Mutating a minibinder against a DUF2716 domain-containing protein from Clostridiaceae

Target sequence: MLISDNAEYNAIWNKVYDKLNFKPSCEYRGHSLGGTLPFEIASSYSIYAIENMNEGQIDQMDDLIRKCLICCTSDDRKWYALDWHHSAFVFSPYNIQEQQDTWVDGERYSGGGYNAFFPSFYPDGDYYFFIDEKFENGYLGHPWRQEVWVFGSVVQNEIKKICIELGWKPIK

Starting binder sequence: SKKVLRYYRKGRAAVSNSKFMLDEAGSDDPEGVAEIKELIAELAEMAAGLINETEETVEDAFEDASDKAYEIFDKILEIAQ

This is the structural model for those sequences.
């Protein structure tokens, strides 16, 4: 479900900046602006390189990753799906619905008509974050490094089981 | 088409990141900032158009948007000094 309330949207992103110490950056041609590290996560986490995925692997990852999130999710716990600069959603891994809406109202940074898309587990544009509502488990996409960062012991273990099938390489 | 949507998302991200980078630069050169804002508006039109491409054409169209994004980034670095 799309989060249209600005106070709720900002409260969630404030938790991202505060609890994950998110330090966004953009890199072009060896130059970067913004932060130099994307996250300073205090809990245990894993990092995977995803740069060598093929189209078949990308096509199947939505179902495989959804199942991993289900394994660490109680029936009534919700997750946030966050697109940095753009839209935020509340969802359950048991009932993920991808919504493609065209907004004629401005985005937070573009001002004007835009589409509110459910973020992809493949980080193909911006930082895409999937974080449970208690901020205990997370699946964080880094578009410029082509990495996935995972925290939460159950989701880390489930991701480890499928990373080879997806063509991922463990970094940490 | 999933391929077209992927490139459309990349284009939309390029616009948002260009705006982010311009804000982070914090330049007091108003003429330079205005020029960059015009280039970002051009990039936004290119990015919006990507949704209308085909699987066969979208990558070439995105390369044009990518070239514009690099031009914007180079100009931001010039005024951030």

No experiment stands behind the structures or binding outcomes described here; all are predictions.

Trial 1. The mutations P30E, Y70N and F73Y were made together. Pro30, in binder helix 2, had no stable target contact. In helix 3, Tyr70 lay against target Tyr28 and Arg29, and Phe73 against target Tyr28, His31 and Leu33. Carrying all three, the binder was predicted to bind like the starting design, which remained the parent sequence. Glu30 stayed off the interface, Asn70 kept its neighbours, and Tyr73 retained only target Tyr28.

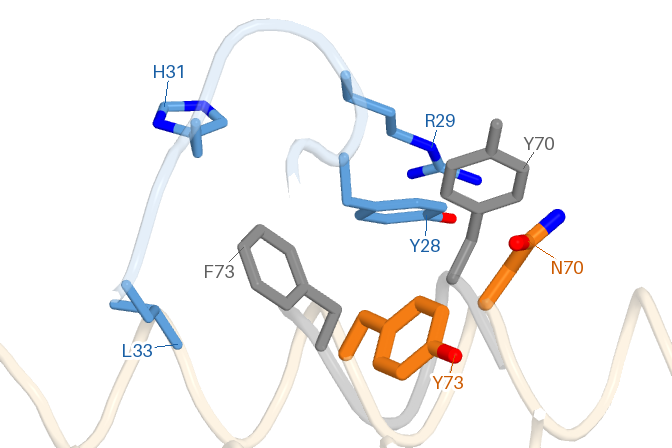
Y70N and F73Y near target Tyr28, Arg29, His31 and Leu33, with old side chains gray, new ones orange and target residues blue. In every panel, a dashed line is a polar contact in that particular model; the description keeps to bonds found in a majority of the models.

Trial 2. I76G removed a helix 3 side chain that grazed target Leu33. As a result, predicted affinity held, and the parent sequence stayed. Gly76 made no lasting contact, and other contacts shifted both ways. The isoleucine probably contributed little to binding.

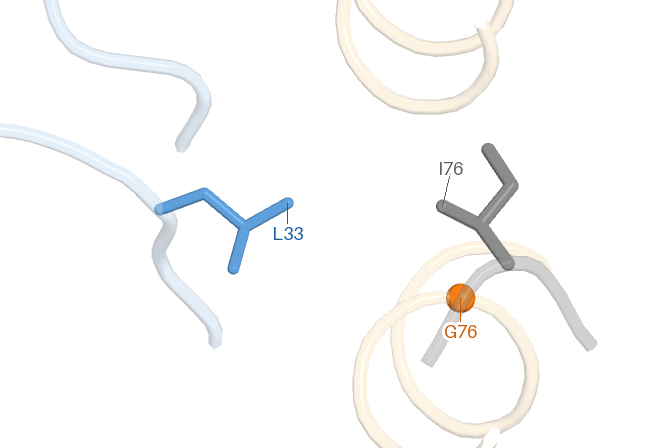
I76G beside target Leu33.

Trial 3. L5K, R9Y and K10L altered helix 1. Leu5 had rested on target Phe117, Arg9 had bonded to the target's Phe118 backbone and Asp124 carboxylate, and Lys10 had brushed target Asp124 and Gly125. The variant showed poorer predicted binding and was dropped. It could not be placed reliably on the target. Losing Arg9's polar bonds was one possible cause, but the mutations were not separated.

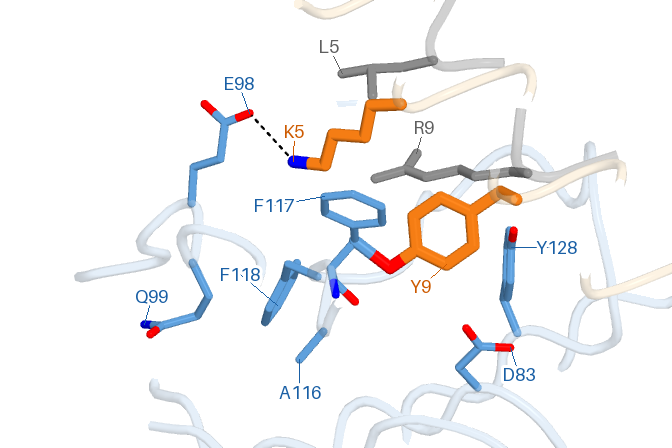
R9Y and L5K among target residues including Asp83, Phe117, Phe118 and Tyr128.

Trial 4. Y70N alone replaced the ring lying against target Tyr28 and Arg29. It seemed to leave predicted affinity intact and was not adopted. Asn70 only skimmed those residues, suggesting that the ring was dispensable in this parent sequence.

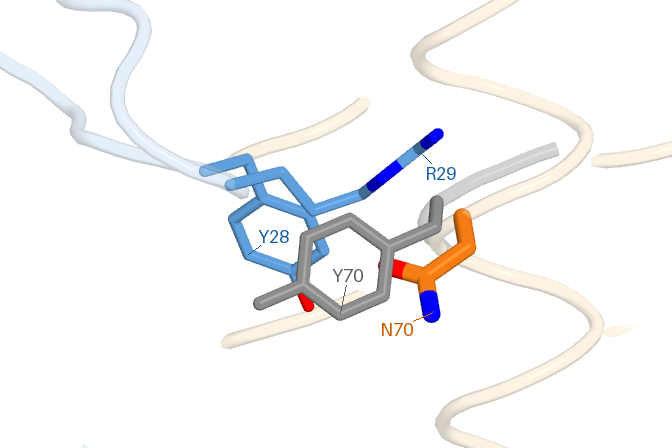
Y70N beside target Tyr28 and Arg29.

Trial 5. R12P, Y70L and L77N were combined. Arg12, in helix 1, had formed a salt bridge with target Asp83, touched target His86 and hydrogen-bonded to the target's Asn115 backbone. Tyr70 had met target Tyr28 and Arg29, and Leu77 target His31. With these mutations engineered in, the target was predicted to find the binder a far looser partner, and they were discarded. No dependable binding mode emerged. Proline lacks the backbone NH that a helix needs, so distortion of helix 1 was a plausible contributor.

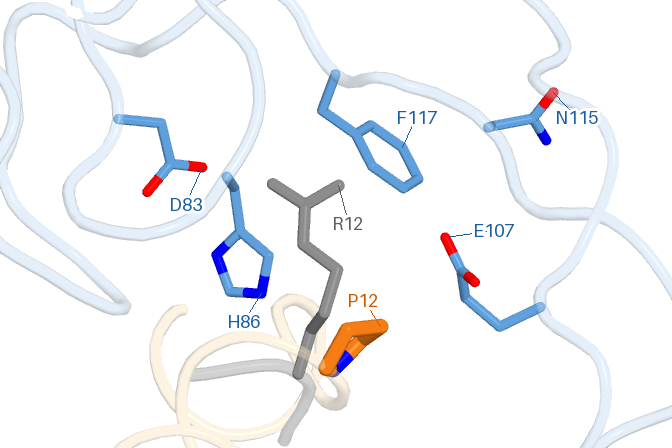
R12P near target Asp83, His86, Asn115 and Phe117.

Trial 6. R9K shortened the side chain that bonded to the target's Phe118 backbone and Asp124. Carrying R9K, the binder was expected to bind like the parent sequence, which was retained. Lys9 lost the backbone bond but kept the salt bridge and leaned on target Phe117. Another long, positive side chain apparently served equally well.

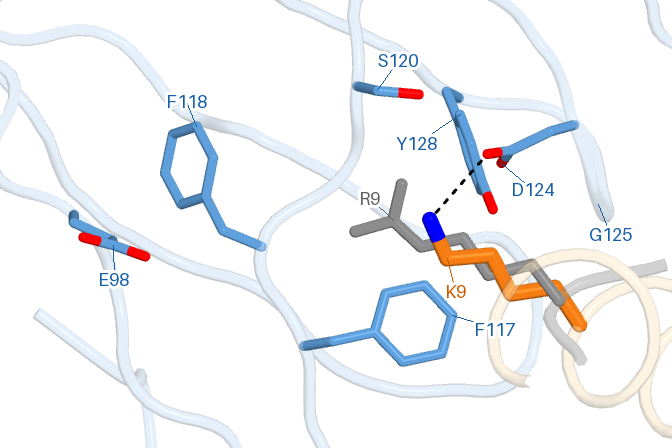
R9K near target Phe117, Phe118 and Asp124.

Trial 7. L5D put a carboxylate where leucine had rested on target Phe117. Computed affinity held as a result, and the mutation was not kept. Asp5 hardly reached the ring, so this hydrophobic contact near the start of helix 1 was probably minor.

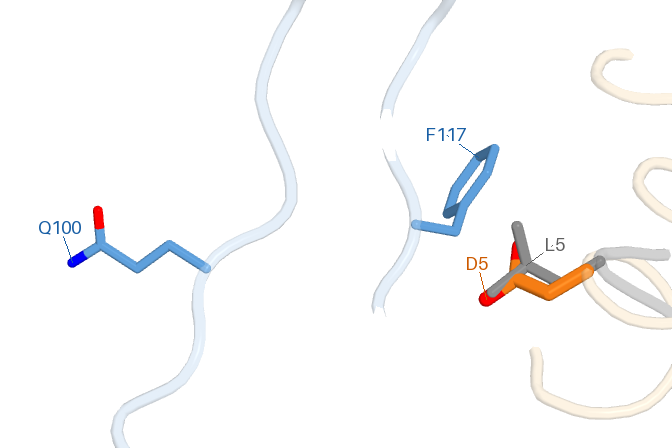
L5D near target Gln100 and Phe117.

Trial 8. R12I, A13S and A80E were introduced together. Arg12 had engaged target Asp83, His86 and Asn115, Ala13 had sat against target Gly125 and Asp126, and Ala80, in the binder's terminal loop, had no regular partner. The variant showed far better predicted binding and became the parent sequence. Ile12 lay against target His86, Ser13 hydrogen-bonded to target Asp126, and Glu80 grazed target Leu33. Binder Arg12 and Arg9 lost their salt bridges, while Lys10 gained one with target Asp124. A compact hydrophobe may have been easier to bury than arginine, and a hydroxyl suited the carboxylate, but no mutation could be credited individually.

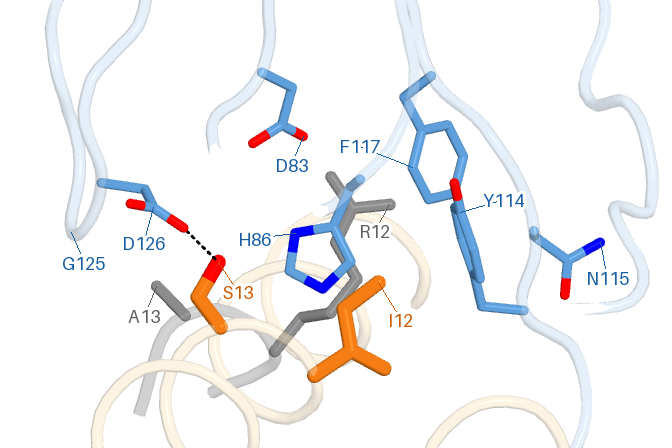
R12I and A13S near target Asp83, His86, Asn115, Gly125 and Asp126.

Trial 9. Y70N was tried in the new parent sequence, where Tyr70 still lay against target Tyr28 and Arg29. It seemed to diminish predicted affinity greatly and was rejected. Asn70 hydrogen-bonded to target Tyr28 but no longer provided the ring's packing. The contacts did not explain the contrast with trial 4; the effect apparently depended on the surrounding sequence.

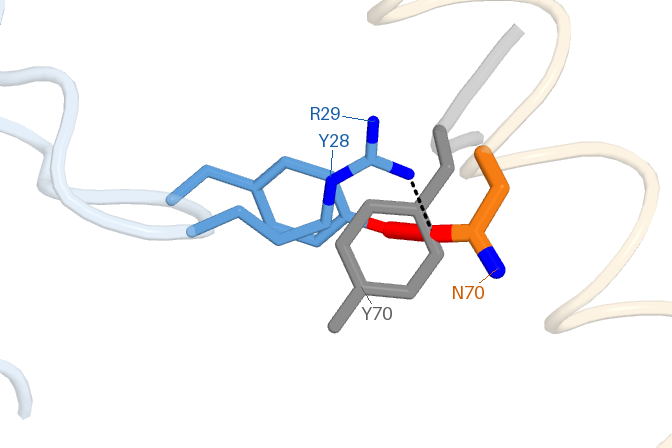
Y70N next to target Tyr28 and Arg29.

Trial 10. F73I replaced a ring that now touched target Tyr28 and His31. The target was expected to find this binder a looser partner, and Phe73 stayed. Ile73 reached only target Tyr28, suggesting that the shorter, branched side chain covered this aromatic patch less well.

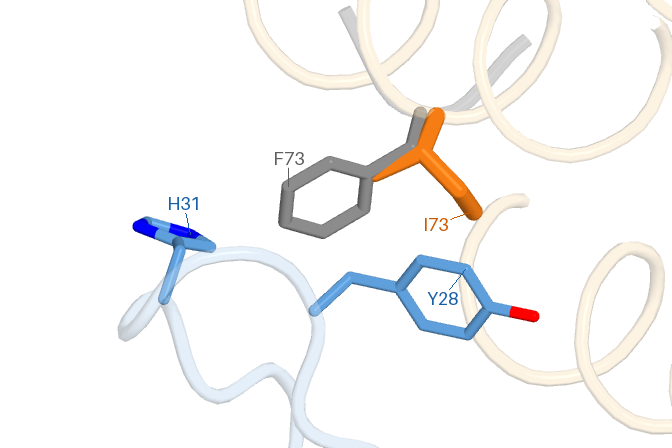
F73I beside target Tyr28 and His31.

Trial 11. R9L, F20Y and M21V changed helix 1. Arg9 had touched target Phe117 and bonded to the target's Phe118 backbone. Phe20 had nestled among target Pro24, Ser25, Cys26, Gly34, Trp84 and His85, and Met21 against target Cys26, Tyr28 and Leu33. Carrying these mutations, the binder was predicted to bind far worse than the parent sequence and was set aside. Its placement was uncertain. A hydroxyl crowding the Phe20 pocket, valine's shorter reach or the loss of arginine's hydrogen bond could each have contributed.

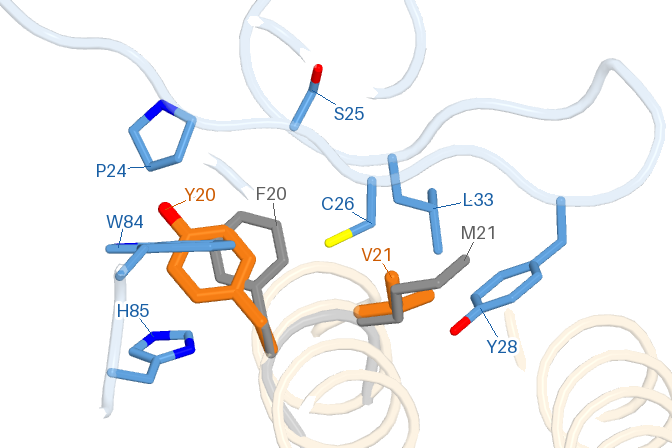
F20Y and M21V, with the variant laid onto the earlier design's pose, near target Pro24, Cys26, Tyr28, Leu33, Trp84 and His85.

Trial 12. K10L replaced the lysine that formed a salt bridge with target Asp124. As a result, predicted affinity increased, and the variant became the parent sequence. Leu10 lay against the same aspartate. An exposed salt bridge is often worth little, and leucine may have offered better packing and helix stability. The result also hinted that K10L had not caused the loss in trial 3, although the parent sequence differed.

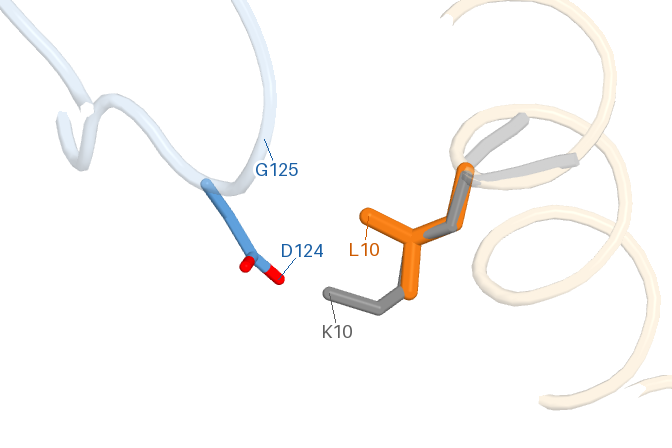
K10L beside target Asp124 and Gly125.

Trial 13. I12V, S16N and F73Y were combined. Ile12 had contacted target His86 and Tyr114, its backbone bonding to the histidine. Ser16 had touched target His85 and hydrogen-bonded to target His86, and Phe73 had met target Tyr28. The variant showed far poorer predicted binding and was not retained. It had no trustworthy docked position. F73Y had been tolerated in trial 1, which tentatively pointed to reduced packing at position 12 or crowding at position 16.

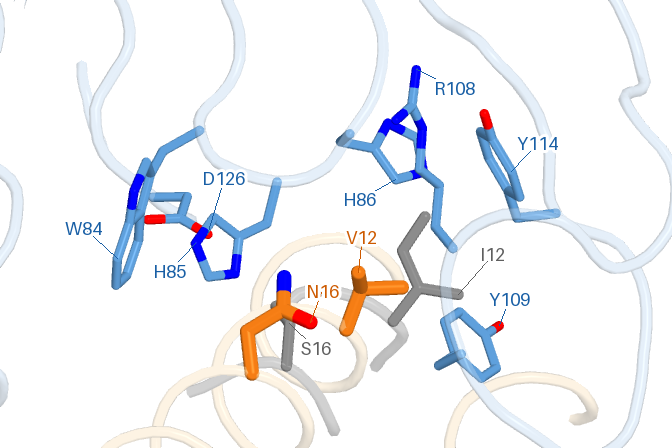
S16N and I12V near target Trp84, His85, His86, Tyr109 and Tyr114.

Trial 14. A48P changed a helix 2 alanine that had no persistent target contact. It seemed to enhance predicted affinity and entered the parent sequence. Pro48 rested against target Tyr109, although binder Arg9, Met21 and Tyr70 lost some packing. Proline rings stack well on aromatic faces, and this may have outweighed the usual cost of proline in a helix.

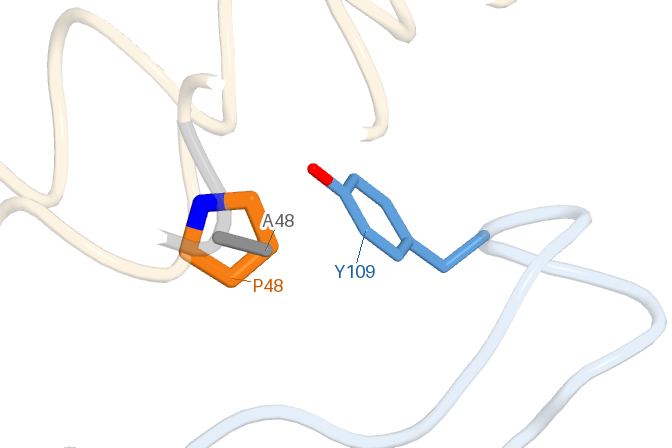
A48P beside target Tyr109.

Trial 15. L10D placed an acid where leucine had lain against target Asp124. With it engineered in, the target was predicted to find the binder a far looser partner, so Leu10 stayed. Asp10 only brushed target Asp124 and Gly125, and binder Arg6, Pro48 and Glu80 lost contacts. Repulsion between carboxylates was the likely cause, since both lysine and leucine had been accommodated here.

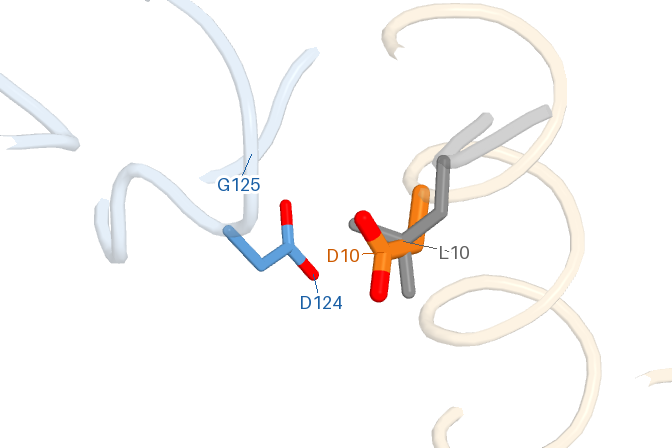
L10D next to target Asp124 and Gly125.

Trial 16. G26N, K37L and Y70N were made together. Gly26, in a binder loop, and Lys37, in helix 2, lay off the interface, while Tyr70 touched target Tyr28. Carrying all three, the binder was predicted to bind like the parent sequence, which remained in place. Asn26 and Leu37 found no lasting partners. Asn70 touched target Tyr28 and hydrogen-bonded to it through side chain and backbone, perhaps compensating for the ring, though the other mutations or the changed background could also have mattered.

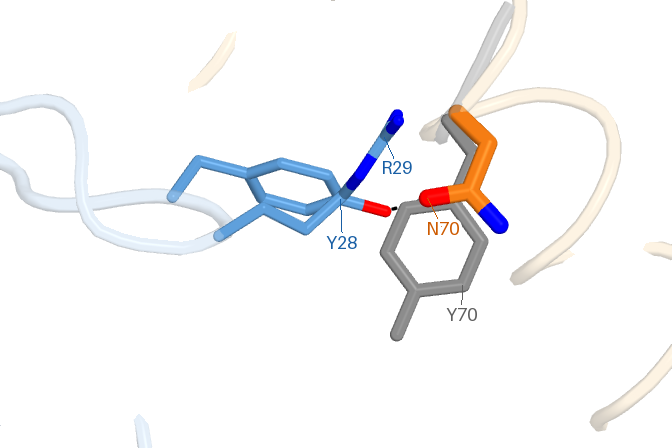
Y70N near target Tyr28 and Arg29.

Trial 17. I12K, F20D and I51M were combined. Ile12 had lain against target His86 and Tyr109, Phe20 in the pocket by target Pro24 and Trp84, and Ile51, in helix 2, against target Phe117. As a result of these mutations, predicted affinity decreased sharply, and none was kept. The model could not settle on a bound arrangement. Burying charges at two hydrophobic contacts was probably costly, although the individual effects were unknown.

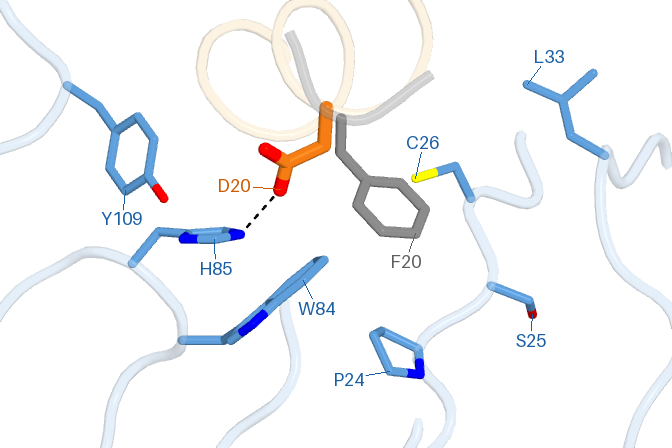
F20D among target residues including Pro24, Cys26, Trp84 and His85.

Trial 18. F20V shrank the side chain held among target Pro24, Ser25, Cys26, Gly34 and Trp84. The variant showed far poorer predicted binding and was rejected. No reliable complex was obtained. Valine presumably left the pocket underfilled. Together with the tyrosine and aspartate variants, this suggested a need for a large, nonpolar ring.

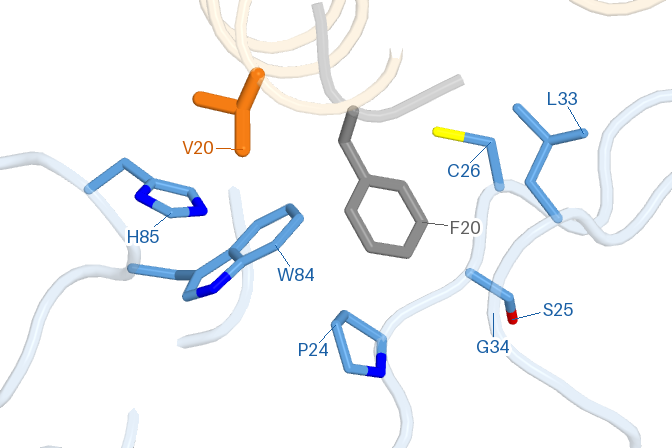
F20V among target residues including Pro24, Cys26, Gly34 and Trp84.

The best design was that of trial 14. It carried K10L, R12I, A13S, A48P and A80E and was predicted to bind far better than the starting design, with a confidently modelled interface.

Final binder sequence: SKKVLRYYRLGISAVSNSKFMLDEAGSDDPEGVAEIKELIAELAEMAPGLINETEETVEDAFEDASDKAYEIFDKILEIEQ

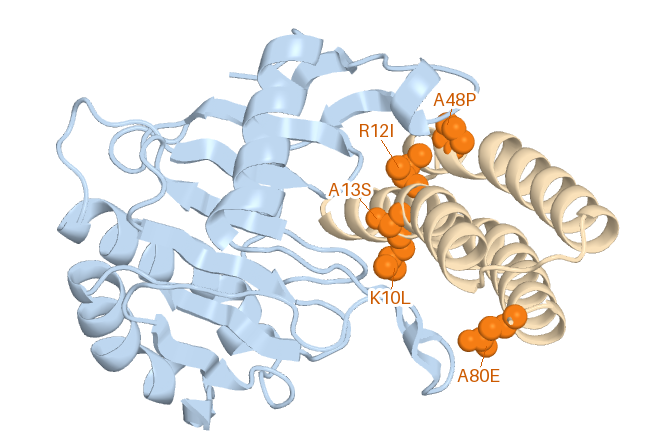
The final complex, with the target pale blue, the binder pale orange and the side chains that differ from the start as orange spheres.

The predictions favored a binder whose helix 1 carried the interface, anchored by Phe20 in the pocket by target Pro24, Cys26 and Trp84. Leucine at binder position 10 suited the surface at target Asp124. Ile12 against target His86 and Tyr109, and Ser13 bonded to target Asp126, were favored as a set with Glu80. Small Ser16 and long Met21 were worth preserving, though neither was tested alone, and position 9 accepted arginine or lysine in the starting design. On the other helices, the predictions favored Pro48 against target Tyr109 and aromatic rings at positions 70 and 73 against target Tyr28, with asparagine at 70 tolerated only in some backgrounds. They argued most clearly against shrinking Phe20, placing an acid at position 10 and substituting isoleucine for Phe73. Less directly, they argued against tyrosine or aspartate at position 20 and proline at position 12.